# A nanobody against an archaeal L7Ae family protein

The surface covered by this nanobody took in the target's N-terminal segment, a helix and the neighbouring strands, with charged side chains bordering a hydrophobic patch. The target was a ribosomal L7Ae/L30e/S12e/Gadd45 family protein from a DPANN group archaeon.

Target sequence: MIFADELKNLQRASKEQNIIIGSKYIKKSLLAKEIDSVFVSKNFYHQKTSLANLLISAGVKINATEMTNFELANHCRKTFPVSIVAVKSQKQ

Starting nanobody: QVQLQESGGGLVQPGGSLRLSCAASGSNISFANAGWYRQAPGKQREPVAISRLDEREKYAEPVKGRFTISRDNAQNKVYLQMNSLKPEDTAVYYCWLFLYGTFDRSWGQGTQVTVSS

Modelled complex:
Amino acid sequence: MIFADELKNLQRASKEQNIIIGSKYIKKSLLAKEIDSVFVSKNFYHQKTSLANLLISAGVKINATEMTNFELANHCRKTFPVSIVAVKSQKQ
Amino acid sequence: QVQLQESGGGLVQPGGSLRLSCAASGSNISFANAGWYRQAPGKQREPVAISRLDEREKYAEPVKGRFTISRDNAQNKVYLQMNSLKPEDTAVYYCWLFLYGTFDRSWGQGTQVTVSS
């Protein structure tokens, strides 16, 4: 579930190049406490619970969208499918 | 299997109140984001309220100050208290869960709310 203001924030973060795409990079940035929130497509396939456990323990906001990975990619201004995207924290 | 059963909908006059309930089974809502959508005739389904883990509740602008989402983790239930109801609140209201362990979403069957003189 996402609200219109949350979607606008993702679009703004993408325009400002303040997003992280890819499970490996998101895990790394999460451990470094550099993530404000994540957005997940409805067709995101998560084969391991390690990312989920890290997101829960870190208390990161999860915006579970009803978008496909193509629709989510469009909002991120990407030409490839995006199943999960993180918005970077604005503080160091 | 996660199953969601909504109740508490009905016909109410403008200015009235209703409390919707959502009973979850097959999951533990303590490990979920929980929320309510609504869909009016001829419109797209829209978010109403969400309770995310370890976060302040969030509401759509048209319902702020009138609706309150809450949960009872011990009873595995989610509620929507709807006060000061208006005709534009008329819709089917759906309970929704997102499970952190599987990243799966679950939907209820919906309960009709009708606000009419």

The structures and effects on binding are a model's predictions, and none was measured. Numbering is sequential along each chain, not by an antibody scheme. Each round changed the current lead, initially the starting nanobody.

## The Glu66 edge and the N-terminal segment

Round 1 tested G35K+R105Q, and the predicted verdict was strongly detrimental. Binder Gly35 in CDR1 had grazed target Met1. Arg105 in CDR3 had formed a salt bridge with target Glu66 and hydrogen bonds to the backbone of Val40, Ser41 and Thr65. Glutamine lacks that charge and lysine adds bulk, but the variant could not be placed reliably, and neither change could be singled out.

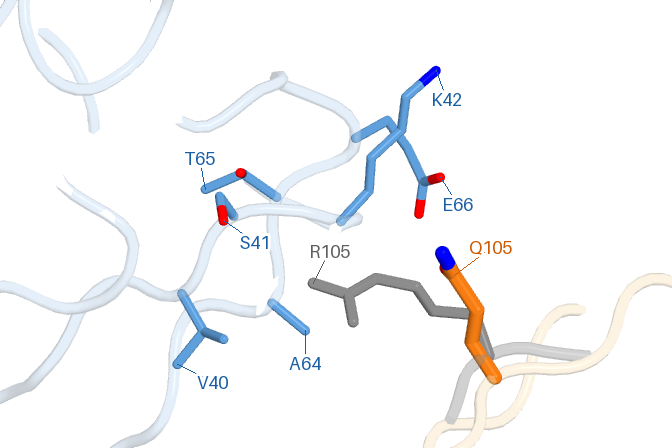
R105Q, laid onto the earlier pose near target Val40, Ser41, Thr65 and Glu66, with the old side chain gray, the new one orange and target residues blue. Dashes in these pictures mark polar contacts in a single prediction; the description keeps to bonds found in a majority of the models.

In round 2, K58H+R105T seemed highly unfavorable to predicted binding. Binder Lys58 in CDR2 had lain against target Phe3 and Glu6 and paired with Asp5. No convincing complex emerged, perhaps because two long cations facing acidic residues were removed together.

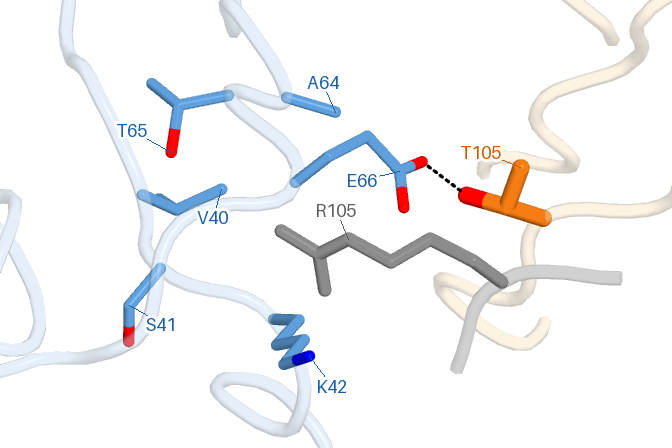
R105T beside target Val40, Ser41, Thr65 and Glu66.

For Y59I in round 3, the prediction was a large loss of affinity, with no dependable pose. Binder Tyr59 in CDR2 had only brushed target Phe3, so its contacts did not explain the result.

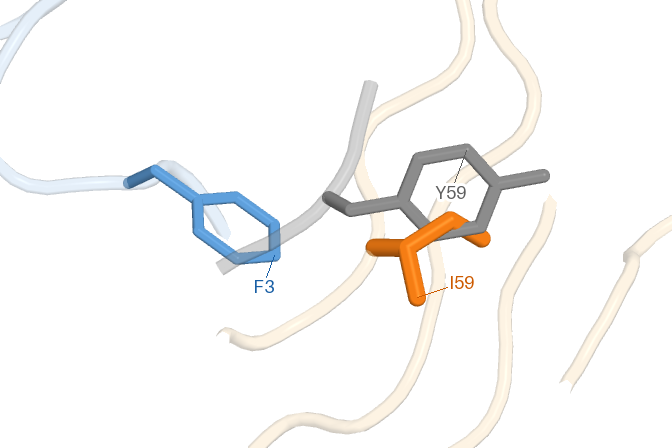
Y59I beside target Phe3.

## The hydrophobic patch and its rim

With F98W+F103Y in round 4, modelled binding went down sharply. In CDR3, Phe98 had rested on target Ile62 and Ala64, and Phe103 among Val40, Phe44, Ala52, Leu55 and Ile62. The variant found no settled position. A larger ring or an added hydroxyl may have fitted this nonpolar patch poorly.

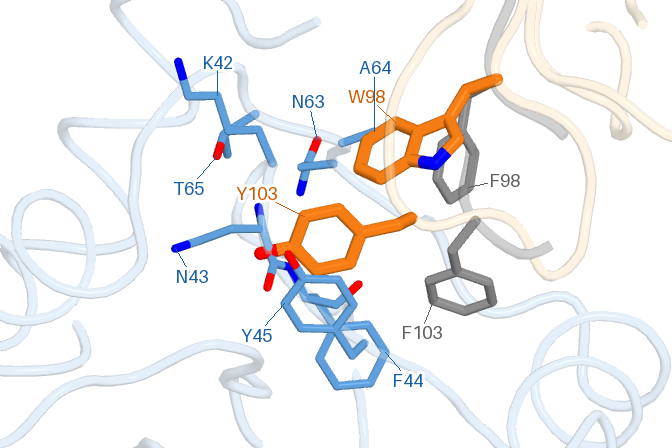
F98W+F103Y, laid onto the earlier pose near target Phe44, Tyr45 and Ala64.

Round 5 tested D54R, and the predicted verdict was beneficial. Binder Asp54 in CDR2 had made no lasting contact, whereas arginine hydrogen-bonded to the backbone of target Ile56 and Ser57. Carbonyls at the end of a helix plausibly suited a long, positive donor better than a short acid. This variant became the current lead.

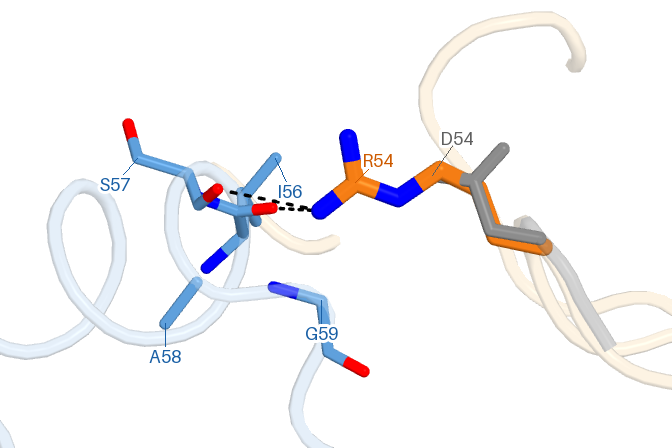
D54R beside target Ile56, Ser57, Ala58 and Gly59.

In round 6, W96F+R105S appeared unfavorable to computed binding. In CDR3, phenylalanine still touched target Met1 but lacked Trp96's hydrogen bond to Glu66 and its packing on Ala64. Serine hydrogen-bonded to Glu66, without Arg105's salt bridge or backbone bonds. That thinner polar network probably contributed, and the lead stood.

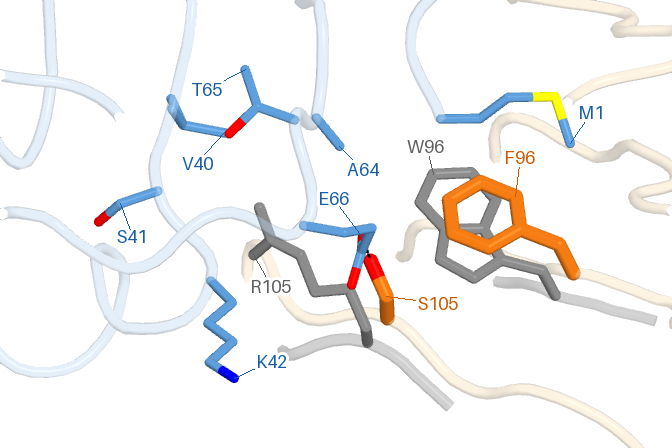
W96F+R105S near target Met1, Val40, Ala64 and Glu66.

For K58E in round 7, the prediction was a steep loss of affinity, with no reliable placement. The change put an acid where the binder's lysine had met target Asp5 and Glu6, so repulsion was the likely cause.

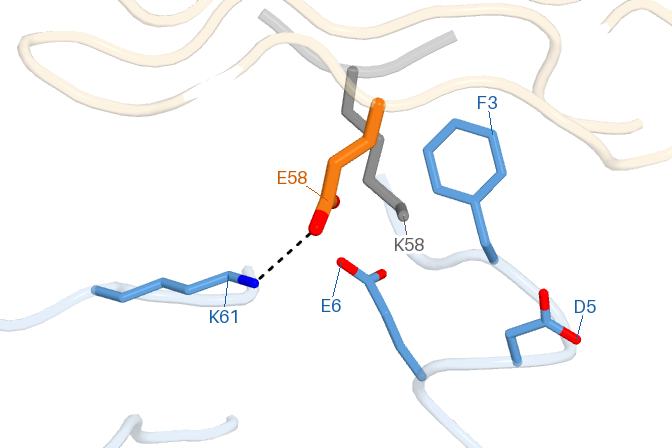
K58E beside target Phe3, Asp5, Glu6 and Lys61.

With G101F+F103H in round 8, predicted binding fell a long way. The new CDR3 phenylalanine at 101 reached target Ile56, where glycine had made no steady contact. Histidine at 103 touched Phe44 and Tyr45 but gave up Val40, Ala52 and Leu55. Losing that nonpolar packing may have outweighed the new contact.

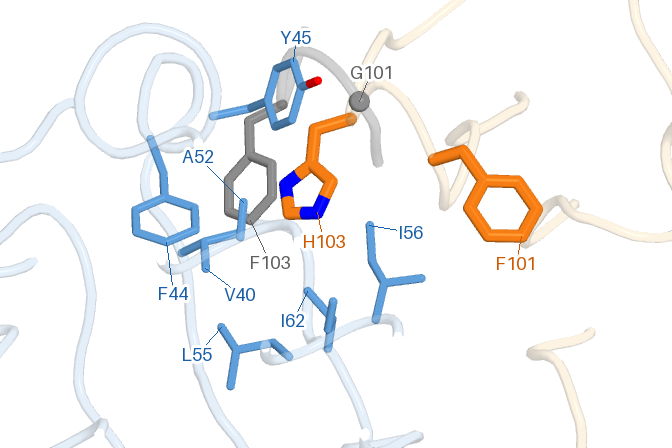
G101F+F103H near target Val40, Phe44, Tyr45, Leu55 and Ile56.

## Around Lys61 and Glu6

Round 9 tested E55K+Y59M, and the modelled verdict was severely detrimental, with no trustworthy pose. Binder Glu55 in CDR2 had lain against target Lys61, which a lysine could repel. However, replacing Tyr59 alone had already been costly, so charge need not have been responsible.

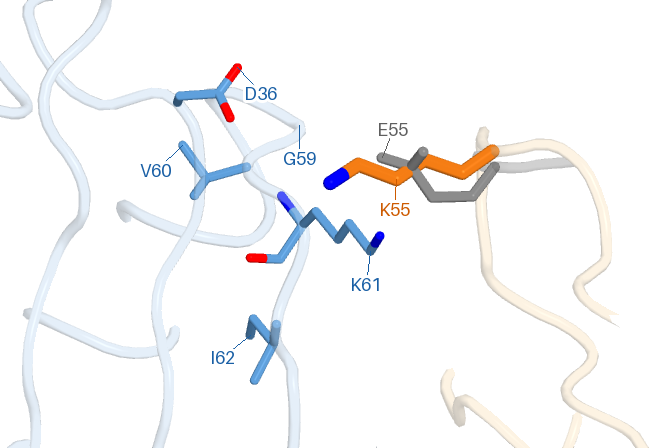
E55K, laid onto the earlier pose near target Asp36 and Lys61.

In round 10, R52K seemed very unfavorable to predicted binding. Lysine at this CDR2 position kept the salt bridge to target Glu6 and the hydrogen bond to Asn63. It lost arginine's packing on Lys61 and its bonds to the Met1 and Ile62 backbone. Positive charge alone was apparently insufficient.

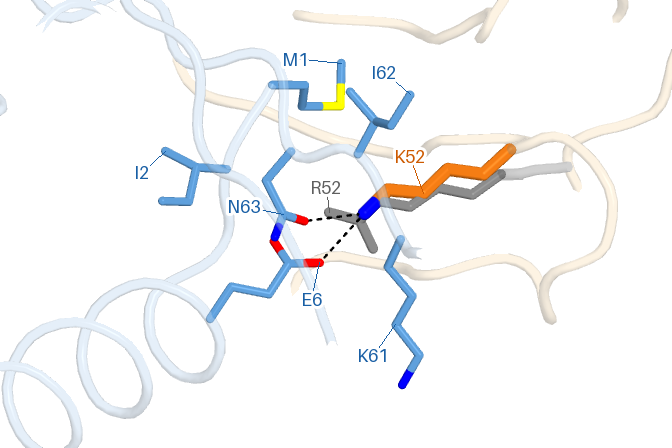
R52K beside target Met1, Glu6, Lys61, Ile62 and Asn63.

For I50Q+R52M in round 11, the computed outcome was a large loss of affinity, and the pose was uncertain. Glutamine put a polar group where binder Ile50 had covered target Met1 and Phe3, while methionine lacked Arg52's flat, hydrogen-bonding tip. Either could have mattered.

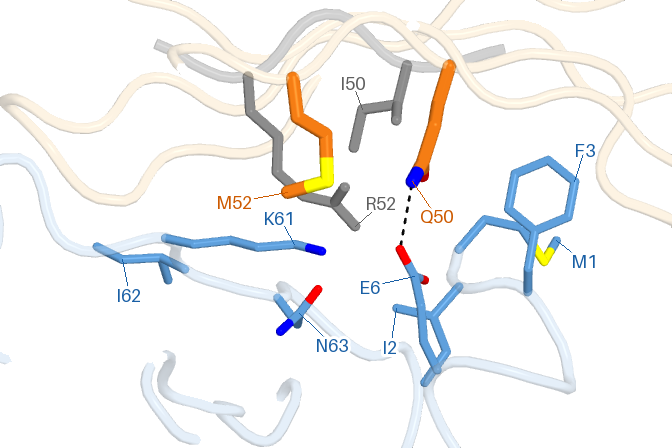
I50Q+R52M near target Met1, Phe3, Glu6 and Lys61.

## Ile56, Ile62 and their surroundings

With F31L+R105P in round 12, predicted binding dropped heavily, and no credible complex formed. Binder Phe31 in CDR1 had only skimmed target Ile56. Proline could supply none of Arg105's hydrogen bonds and would constrain the CDR3 backbone, making it the likelier cause.

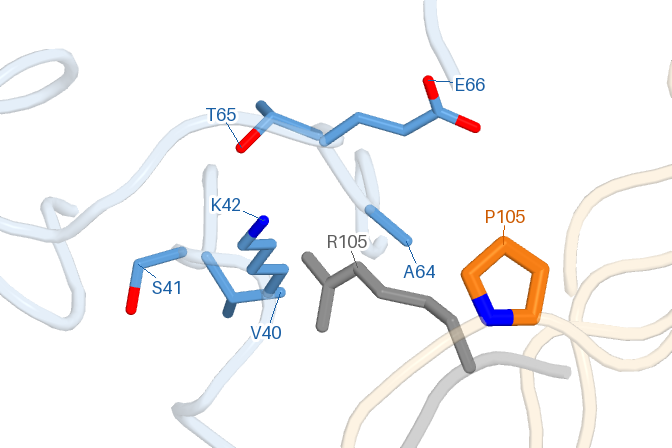
R105P beside target Val40, Ser41, Thr65 and Glu66.

Round 13 tested Y100L+G101R in CDR3, and the predicted verdict was beneficial. Leucine kept Tyr100's contact with target Ile56 but not Ile62. Arginine lightly touched Thr49, Ala52, Asn53 and Ile56, which glycine had not, while binder Arg54 lost its bond to Ser57. These contacts did not clearly explain the gain. Both changes entered the current lead.

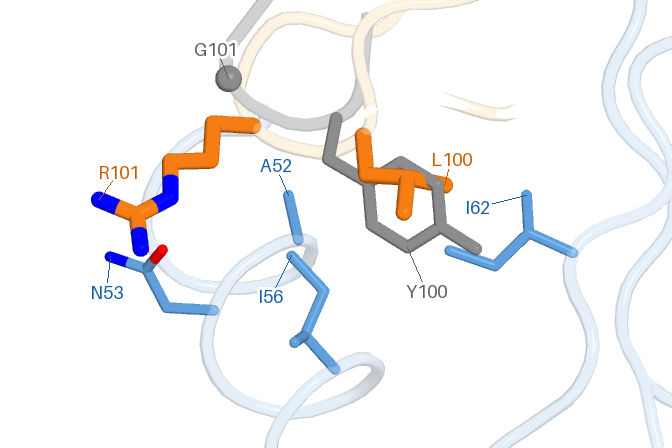
Y100L+G101R near target Ala52, Asn53, Ile56 and Ile62.

In round 14, R52Y appeared inconsequential for computed binding. The binder's tyrosine still packed on target Lys61 and hydrogen-bonded to Glu6, but lost arginine's salt bridge and its bonds to Met1 and Asn63. Removing a positive charge beside Lys61 may have offset those losses. The lead kept its arginine.

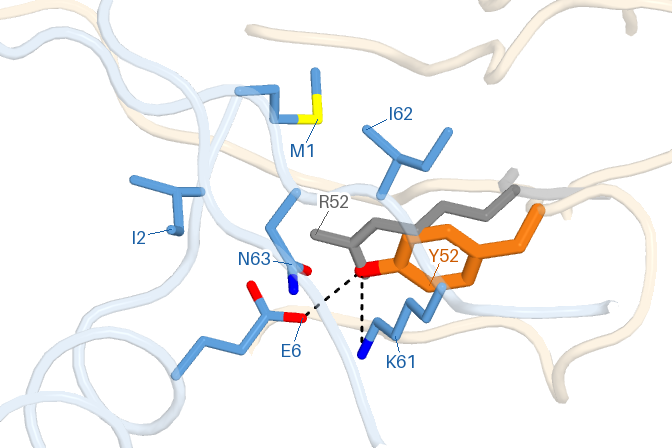
R52Y beside target Met1, Glu6, Lys61 and Asn63.

For K58V+R105S in round 15, the prediction was a major loss of affinity. Valine packed on target Ile2 and Phe3 without Lys58's salt bridge to Asp5, and serine retained only a hydrogen bond to Glu66. Binder Tyr37 and Pro47, in the framework, also left Met1. The new packing apparently could not replace the lost interactions.

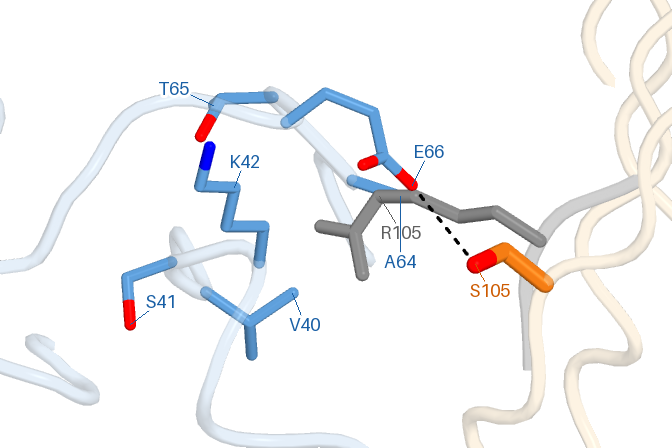
R105S beside target Val40, Ser41, Lys42, Thr65 and Glu66.

With F31T+N33Q in round 16, modelled binding went up. In CDR1, neither residue at 31 made steady contact, but Gln33 hydrogen-bonded to the backbone of target Ile62, which Asn33 had merely grazed. Its extra reach may have helped, though it was not tested alone. Binder Glu55 and Lys58 also gained salt bridges to target Lys61 and Glu6, respectively. The pair joined the current lead.

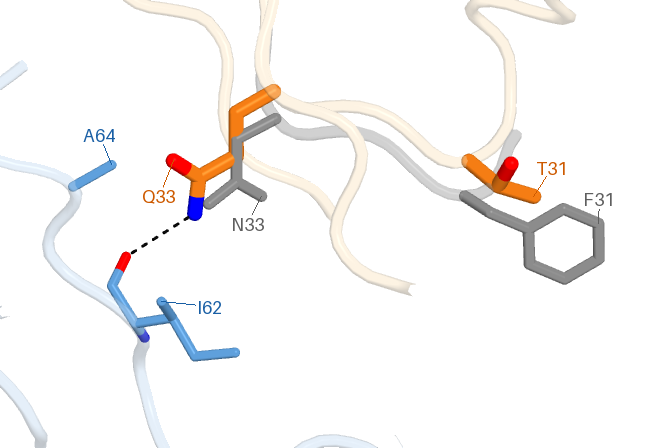
F31T+N33Q near target Ile62 and Ala64.

## CDR2 against Gly59 and Lys61

Round 17 tested R52D+K58M, and the predicted verdict was detrimental. The short aspartate made no lasting contact in place of Arg52's many. Methionine preserved Lys58's packing on target Phe3 and Glu6 but could not form its salt bridges. Both losses may have counted.

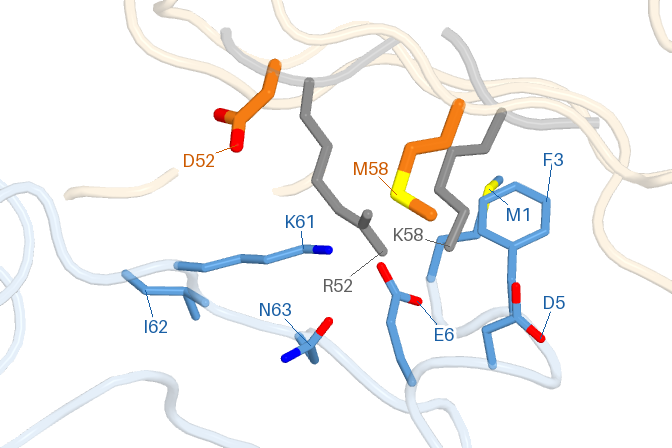
R52D+K58M near target Phe3, Asp5, Glu6 and Lys61.

In round 18, R52Y, now alongside Thr31 and Gln33, seemed favorable to predicted binding. Of arginine's contacts, tyrosine kept only the packing on target Lys61, and the pose shifted. Binder Thr31 reached target Ile56, Gln33 packed on Ile62 and Tyr37 bonded to the Met1 backbone, while Glu55 left Lys61. The same change had been neutral earlier, so its benefit probably depended on the altered CDR1. It became the current lead.

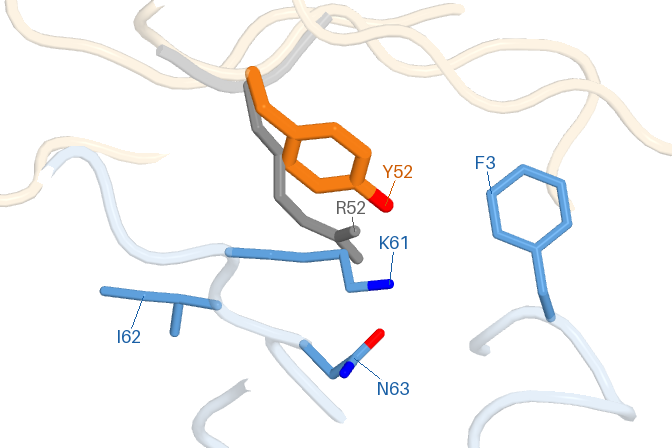
R52Y near target Phe3, Lys61, Ile62 and Asn63, with the old binder laid onto the new pose.

With R54Y+F98H in round 19, computed binding went down substantially. Tyrosine bonded to the backbone of target Ile56 instead of Ser57 and kept Gly59 but not Ala58. Histidine touched Ile62 and Ala64 as Phe98 had, while binder Leu100 lost target His46 and Leu55. Lost charge at the helix end or added polarity on the patch could each have been responsible.

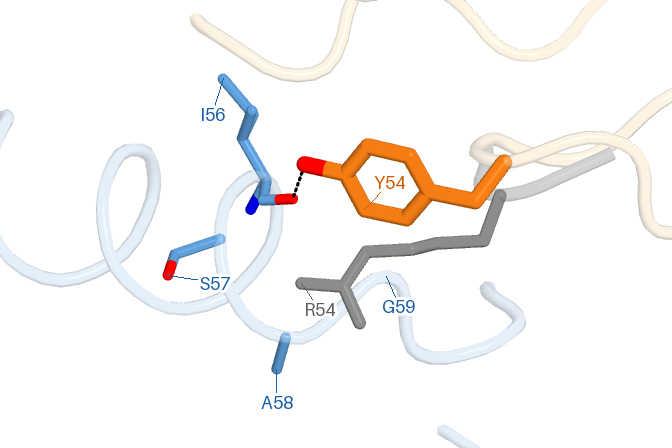
R54Y beside target Ile56, Ser57, Ala58 and Gly59.

## What the target wants from a binder

The best design came from round 18 and carried F31T+N33Q+R52Y+D54R+Y100L+G101R. It was predicted to bind far better than the start, with a confidently modelled interface.

Final nanobody: QVQLQESGGGLVQPGGSLRLSCAASGSNISTAQAGWYRQAPGKQREPVAISYLREREKYAEPVKGRFTISRDNAQNKVYLQMNSLKPEDTAVYYCWLFLLRTFDRSWGQGTQVTVSS

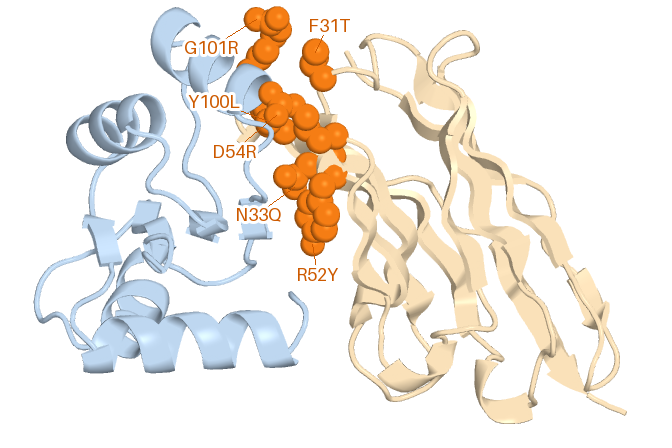
The final complex, with the target pale blue, the binder pale orange and side chains that differ from the start as orange spheres.

The predictions favored nonpolar binder residues over the central patch: Phe103 against target Val40, Phe44 and Leu55, and Phe98 against Ile62 and Ala64. Leu100 and Arg101, adopted together, covered target Ile56 and bonded through their backbone to His46. At the N-terminal segment, binder Pro47 and Ile50 covered Phe3.

Around the rim, they favored long, positive binder side chains: Lys58 at target Asp5 and Glu6, Arg105 at Glu66 and the nearby backbone, and Arg54 at the helix end. Binder Gln33, introduced with Thr31, reached the target's Ile62 backbone. Position 52 seemed to suit a broad, flat group against target Lys61, with tyrosine preferred once CDR1 had changed.

The predictions argued against an acid at binder position 58, lysine at 52 and replacing Tyr59. Every variant that replaced Arg105 or made Phe98 or Phe103 more polar also fared worse in the model, although each carried a second change.